# Nanobody design against ribosomal protein bS6

The target is bS6, a protein of the small ribosomal subunit, from Aquificota. The site is a largely hydrophobic face of its β-sheet, together with an adjoining loop.

Target sequence: MRYYELVFVLKPTLTEEEISSKVESVQSLITSNGGEIYNFEKWGRKELAYPIQNFNSGYYFIINFKTENYELPSKLEYNLRLDEDVIRFLAFKTKPPKKEEVKEETSAEKVEAAE

Starting nanobody: EVQLVESGGGLVQPGGSLRLSCAASGRTSSIAKMAWFRQAPGQEREFVAGINIDLAALLYADSVRGRFTNSRDNSKNTLYLQMNSLRAEDTAVYYCAATTSIPSPLRFEVGEMDYWGQGTLVTVSS

Structure prediction before any mutation:
Amino acid sequence: MRYYELVFVLKPTLTEEEISSKVESVQSLITSNGGEIYNFEKWGRKELAYPIQNFNSGYYFIINFKTENYELPSKLEYNLRLDEDVIRFLAFKTKPPKKEEVKEETSAEKVEAAE
Amino acid sequence: EVQLVESGGGLVQPGGSLRLSCAASGRTSSIAKMAWFRQAPGQEREFVAGINIDLAALLYADSVRGRFTNSRDNSKNTLYLQMNSLRAEDTAVYYCAATTSIPSPLRFEVGEMDYWGQGTLVTVSS
């Protein structure tokens, strides 16, 4: 079992419906290929540290997943690289979640603050 | 190897502004993240502001959000921290840090940073 974090950034010109459809597509790619999503964070529209494709902002999303399919991160990156609405992405191996002082999903909202 | 040199610290009154600079030299093309940390006397080093270069992501500690702006001049390999509306609790030694490893892209932890500058003192006092 390995744990991963996917960060991806969508163009700021997408409508809410296009964003939702894209996010669902990414989540389905993970779950259909042996991944289990255990955290999802929607950071909203953020200013970029530098312009990308003449955009100065983008929508940031974080998905934490675990899998026994160790080719899944590469498959995710392959698909995201081909998607013209995705301006940046990175999937990387993480440590398993710590013993939590038990937090449910509410931890995701705190990440939207600064850390 | 990467070397980081901070500058711009000093004494300033509450409500004032300072701009810190961190010049990176050496094998700077391998830097994945850069950040500012600060340490007040008797306290642990704490995250202030950071950048993930590949994701173009800007992150700020809650205590400085809206007052500090992090920016980077890629042509000079220099990280800037514009500090506005300074308060007494901002008094600290400010450190620039960088990492070249493959870390958590949106987390900035002291133990994750490979390179550190010597620090520059900021004193906010009336």

Nothing here has been measured: all structures and all changes in binding are computed. Numbering runs sequentially along each chain, without an antibody scheme. The nanobody initially meets the target through CDR2 (contacts at positions 51–59) and CDR3 (mainly P105 and L106). Mutations are always in the binder, and each trial is compared with the baseline, the best design up to that point.

## CDR2 against the sheet and loop

Trial 1 changes L to R at positions 55 and 59, and S to T at 104. L55 rests on target V7 and F89, L59 lies against target W43, and S104 grazes target F92. Computed binding goes down sharply, and the variant cannot be placed reliably. Putting charges where leucines covered hydrophobic surface is a plausible cause.

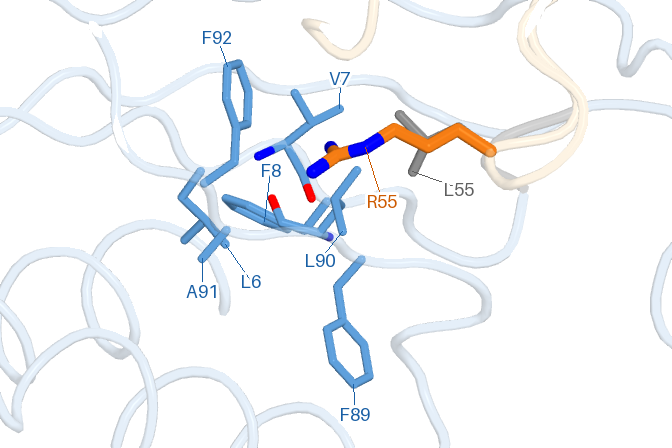
L to R at 55 near target V7, F89 and L90, with the variant laid onto the earlier pose (old side chain gray, new orange, target residues blue). In every panel, a dashed line is a polar contact in that particular model; the description keeps to bonds found in a majority of the models.

Trial 2 combines L to H at 55, A to G at 56, L to R at 58 and P to I at 103. Beside L55, A56 contacts target L48 and Y50 and forms backbone hydrogen bonds with target A49 and Y60. L58 touches target A49, and P103 skims target F92. The calculation strongly disfavors this set and yields no dependable pose. Lost nonpolar surface and a more flexible backbone may both weaken CDR2's hold.

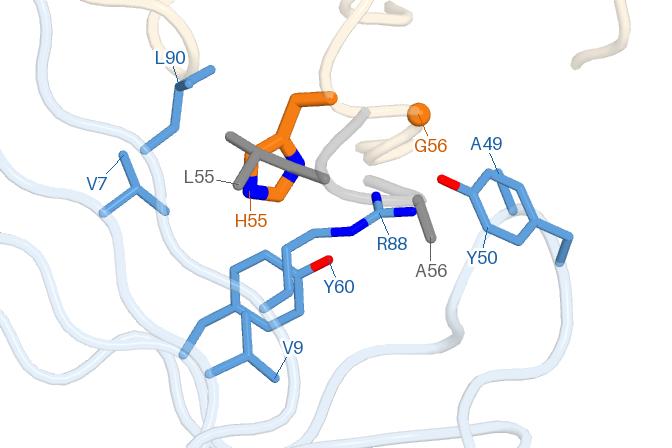
L to H at 55 and A to G at 56, with target V7, A49, Y50 and Y60.

Trial 3 makes I to S at 51, A to V at 57, L to M at 58 and P to D at 103. I51 and L58 lie on target A49, A57 on target Y60, and P103 at the edge of target F92. The result is inferior by the score. M58 extends to target E47 and L48, and V57 adds a backbone hydrogen bond with target Y60, but S51 hardly reaches the target and D103 has no lasting contact. The two polar replacements may cost more than the others gain.

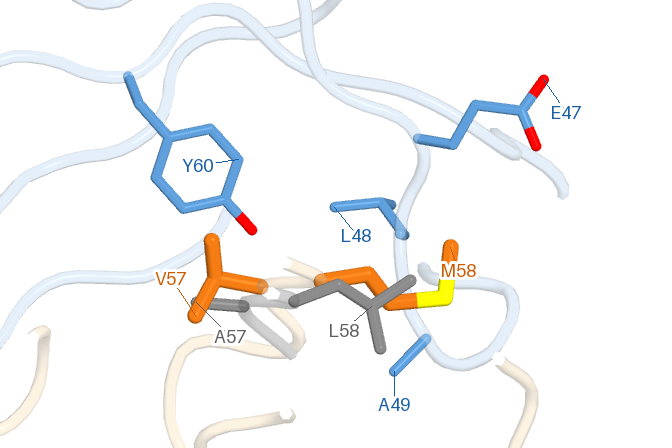
L to M at 58 and A to V at 57, with target E47, L48, A49 and Y60.

## CDR2 and CDR3 around target L90

Trial 4 changes D to I at 54, S to G at 104, R to A at 107 and E to T at 109. D54 has a backbone hydrogen bond with target R88, S104 brushes target F92, and the other two make no stable contact. The modelled interface improves, and all four mutations enter the baseline. I54 keeps the hydrogen bond and adds packing against target L90, while the other contacts stay as they were. A hydrocarbon should suit a neighboring leucine better than a carboxylate does, although its contribution is not isolated.

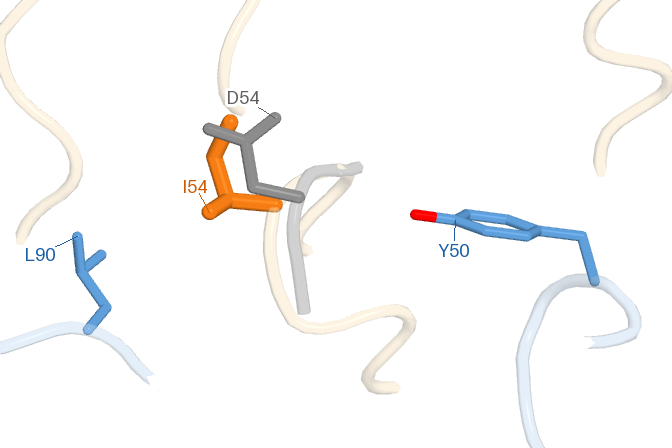
D to I at 54, with target Y50 and L90.

Trial 5 introduces L to I at 55, T to S at 100 and E to N at 112. Only L55 touches the target consistently, packing against V7, R88, F89 and L90, with a backbone hydrogen bond to Y60. Computed binding goes up, and this becomes the baseline. I55 keeps that bond and packs against target V7, Y60 and L90. Binder I102 now covers target L90 and F92, and framework R72 forms a backbone-to-backbone hydrogen bond with target A49. Meanwhile, binder L59 leaves target W43, and binder L106 leaves target V7 and I62. The β-branched isoleucine may seat the loops differently, though the other mutations could contribute.

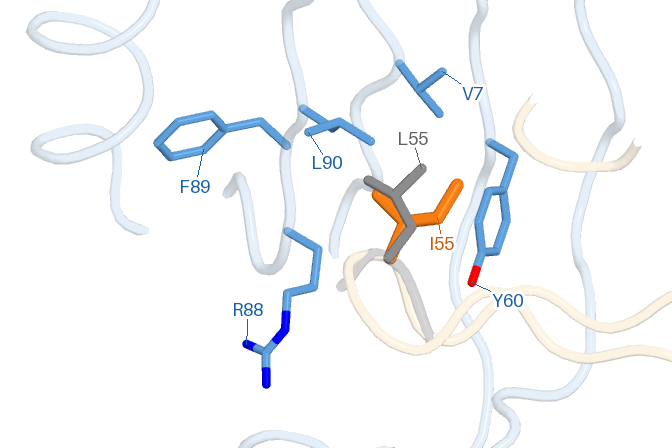
L to I at 55, with target V7, Y60, R88, F89 and L90.

Trial 6 makes I to R at 51, I to V at 54, L to F at 58 and I to T at 102. I51 touches target A49, and L58 now spans target E47 to A49. I54 and I102 share target L90, with I102 also on F92. These changes are predicted to be very harmful, and no credible pose emerges. The smaller residues probably cover L90 less well, while the larger ones may crowd the target loop.

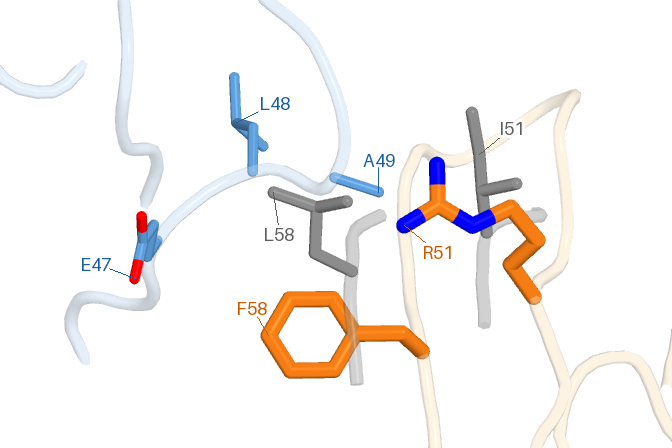
L to F at 58 and I to R at 51, with target E47, L48 and A49.

Trial 7 reverses two earlier mutations, with I to D at 54 and I to L at 55, and adds T to L at 109. Both isoleucines contact target L90, whereas T109 has no regular partner. The modelled interface deteriorates. Binder L59 and L106 recover their original contacts, and binder L109 reaches target E109, but position 54 and binder I102 lose target L90, and binder P103 loses target F92. This suggests that covering the L90–F92 patch is worth more than the recovered contacts.

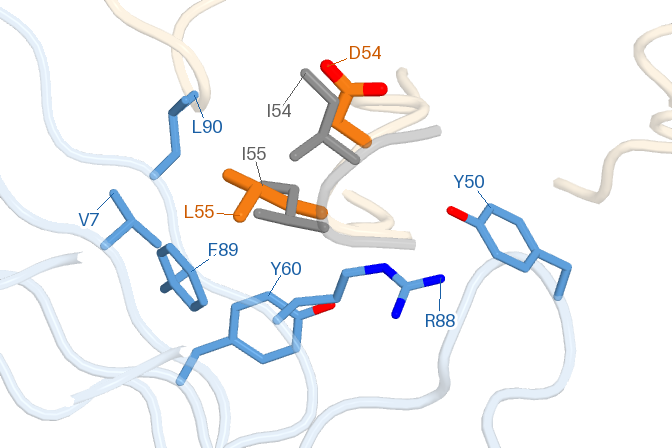
I to L at 55 and I to D at 54, with target V7, R88, F89 and L90.

## The F92, W43 and Y60 surfaces

Trial 8 changes I to L at 102, P to S at 103, G to R at 104 and L to A at 106. I102 and P103 lie against target F92, I102 also meets target L90, G104 just reaches F92, and L106 rests on target W43. The variant is far inferior by the score. Positions 102–104 make only glancing contacts, although A106 still meets W43. The binder shifts, its I55 leaves target L90 and its R72 bond is lost, suggesting that CDR3's shape also supports contacts elsewhere.

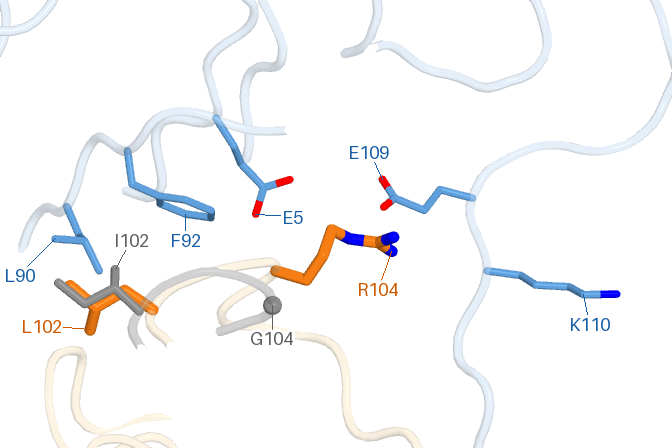
I to L at 102 and G to R at 104, with target E5, L90 and F92.

Trial 9 makes A to P at 56, A to S at 57 and P to W at 105. A56 bonds with the backbone of target A49, A57 touches target Y60, and P105 sits on target F92. Computed binding falls steeply, leaving the pose uncertain. Proline has no amide hydrogen to donate and could disrupt the backbone pairing, while tryptophan may be too large at 105.

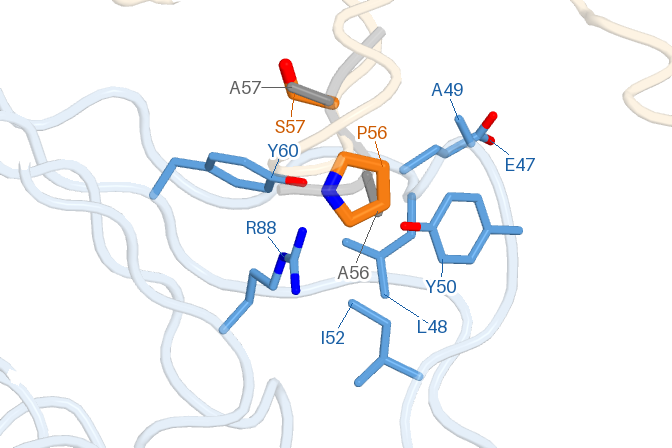
A to P at 56 and A to S at 57, with target L48, A49, Y50 and Y60.

Trial 10 pairs I to T at 54, a contact with target L90, and G to L at 104, on the fringe of target F92. The pair is heavily disfavored by the calculation. T54 still meets L90, and L104 gains little contact for its size. The pose moves, separating binder I55 from target Y60, binder R72 from target A49 and framework N74 from target Y50. CDR3 may need glycine's conformational freedom, though the added polarity at 54 could also matter.

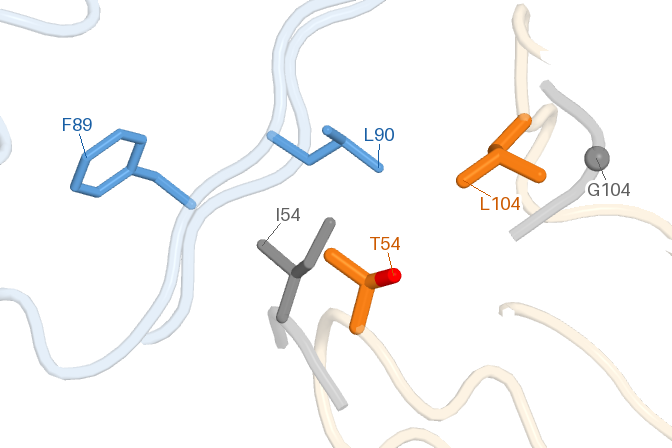
I to T at 54 and G to L at 104, with target F89 and L90.

Trial 11 combines I to V at 53, A to V at 57, G to M at 104 and L to A at 106. I53 has a backbone hydrogen bond with target Y50, and the others meet target Y60, F92 (lightly) and W43, respectively. The modelled interface deteriorates greatly. V53 keeps its bond, V57 reaches target K46, and A106 adds a backbone hydrogen bond with target E5. However, M104 makes only marginal contact, and the binder moves, losing both framework contacts. As in trials 8 and 10, bulk at 104 accompanies displacement and may help cause it.

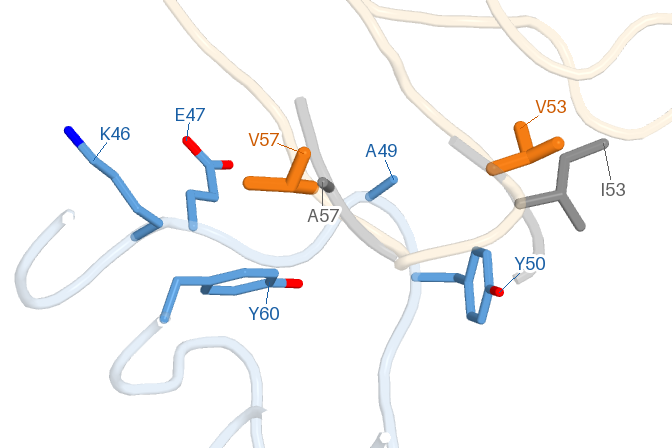
A to V at 57 and I to V at 53, with target K46, Y50 and Y60.

Trial 12 changes P to M at 103, which lies on target F92, and L to Y at 106, which lies on target W43. Computed binding goes down. Y106 adds target V7 and I62, but M103 only grazes target K93. Binder I55 loses packing with target Y60 and L90, and binder I102 with target F92. The aromatic ring's wider reach apparently does not make up for these losses.

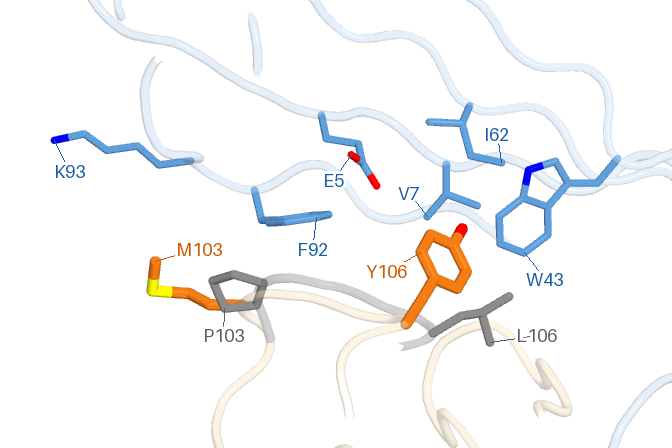
L to Y at 106 and P to M at 103, with target V7, W43, I62 and F92.

Trial 13 makes A to F at 56, A to W at 57, P to Y at 103 and P to F at 105. The alanines sit against the target loop and Y60, and both prolines against target F92. The outcome is much inferior by the score, with no trustworthy placement. The rings probably overfill close-fitting sites, and removing the prolines may loosen CDR3.

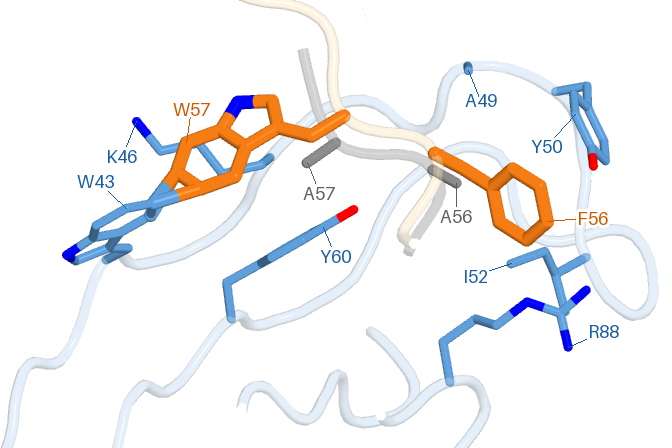
A to F at 56 and A to W at 57, with target W43, A49, Y50 and Y60.

## CDR2 along target Y60 and E47–A49

Trial 14 introduces I to L at 54, I to F at 55, A to L at 57 and L to I at 58. The old residues contact the target at L90 (from 54), V7, Y60 and L90 (from 55), Y60 (from 57) and E47–A49 (from 58). The combination is predicted to be strongly harmful. L57 reaches target W43 and K46, but L54 leaves target L90, and I58 retains only target A49. The binder shifts, losing both framework contacts and the bond from its A56 to target Y60. Extra volume at 55 and 57 may push CDR2 out of place.

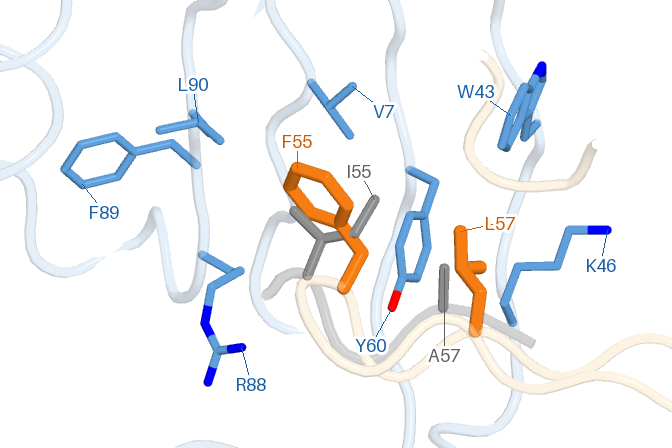
I to F at 55 and A to L at 57, with target V7, W43, K46, Y60 and L90.

Trial 15 makes I to L at 55, A to P at 57, P to R at 103 and L to F at 106. I55 and A57 both touch target Y60, P103 meets target F92, and L106 meets target W43. Computed binding drops markedly. F106 spreads over target V7, W43, Y60 and I62, and binder L58 gains a backbone hydrogen bond with target E47. Yet R103 makes only faint contact, and the altered pose sacrifices the same three interactions as in trial 14. The gains seem to come at the expense of the overall fit.

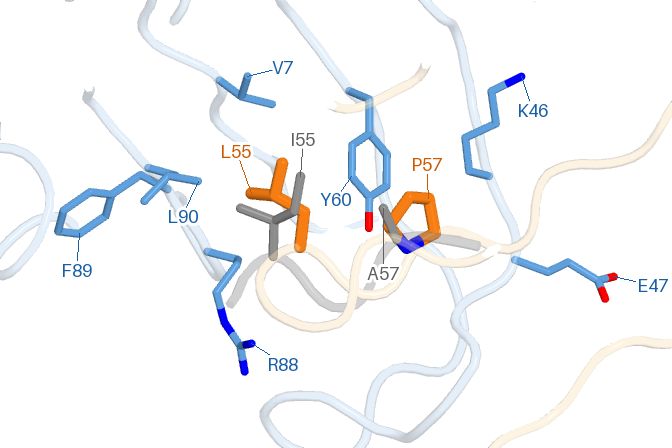
I to L at 55 and A to P at 57, with target V7, Y60 and L90.

Trial 16 changes L to I at 58 and L to H at 59. L58 runs along target E47–A49, while L59 no longer has a persistent contact. The calculation favors this variant, and both mutations are kept. I58 touches the same residues and H59 stays off the target, so the contacts do not explain the gain. I58 also appeared in trial 14, which suggests that the loss there came from its companion mutations.

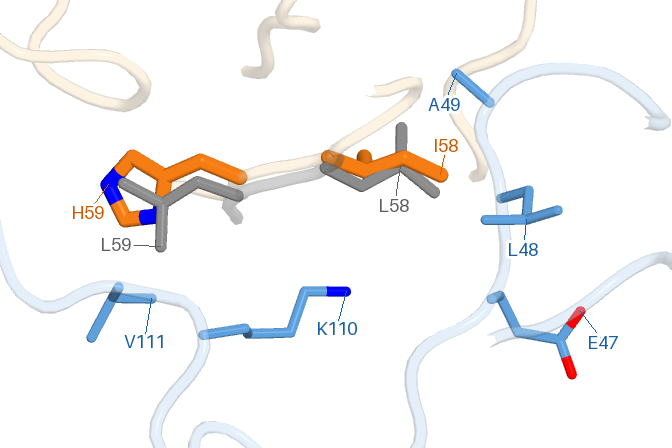
L to I at 58 and L to H at 59, with target E47, L48 and A49.

## The complete interface

The best design, from trial 16, also carries the mutations of trials 4 and 5. Its computed binding is far above that of the start, and its interface is modelled with confidence.

Final nanobody: EVQLVESGGGLVQPGGSLRLSCAASGRTSSIAKMAWFRQAPGQEREFVAGINIIIAAIHYADSVRGRFTNSRDNSKNTLYLQMNSLRAEDTAVYYCAATSSIPGPLAFTVGNMDYWGQGTLVTVSS

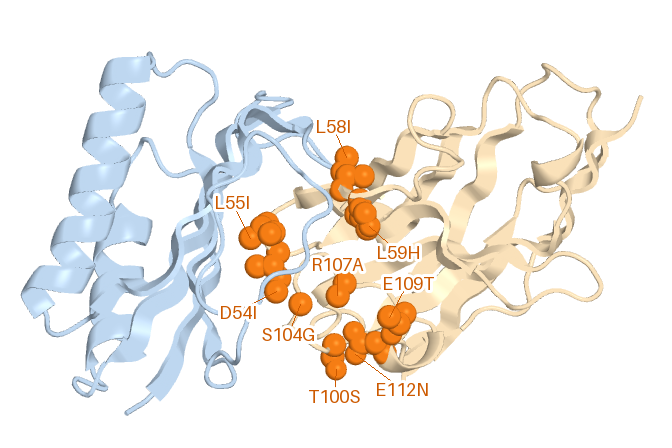
The final complex, with the target pale blue, the binder pale orange and side chains that differ from the start as orange spheres.

## What this target wants from a binder

Mutations were always tested in groups, so preferences at single positions are inferences. The predictions favor compact hydrophobic coverage of the sheet. Isoleucines at binder positions 54, 55 and 102 surround target L90, with I55 also reaching target V7, Y60 and F89. Binder I102 and the prolines at 103 and 105 cover target F92, with glycine at 104, and binder L106 meets target W43.

Along the target loop, the predictions favor a close backbone fit. Binder I53, A56 and R72 hydrogen-bond with target Y50 or A49, and binder N74 packs on Y50. Alanines suit positions 56 and 57 beside target Y60, and aliphatic side chains at 51 and 58 flank target A49.

The calculation disfavors sets that put charged or polar groups at these hydrophobic contacts, proline or bulk at 56 or 57, large side chains at 104, or aromatic rings in place of the compact contact residues. Extra local contacts are not predicted to help when they come with poorer coverage of target L90 and F92 or a binder displaced from the target loop.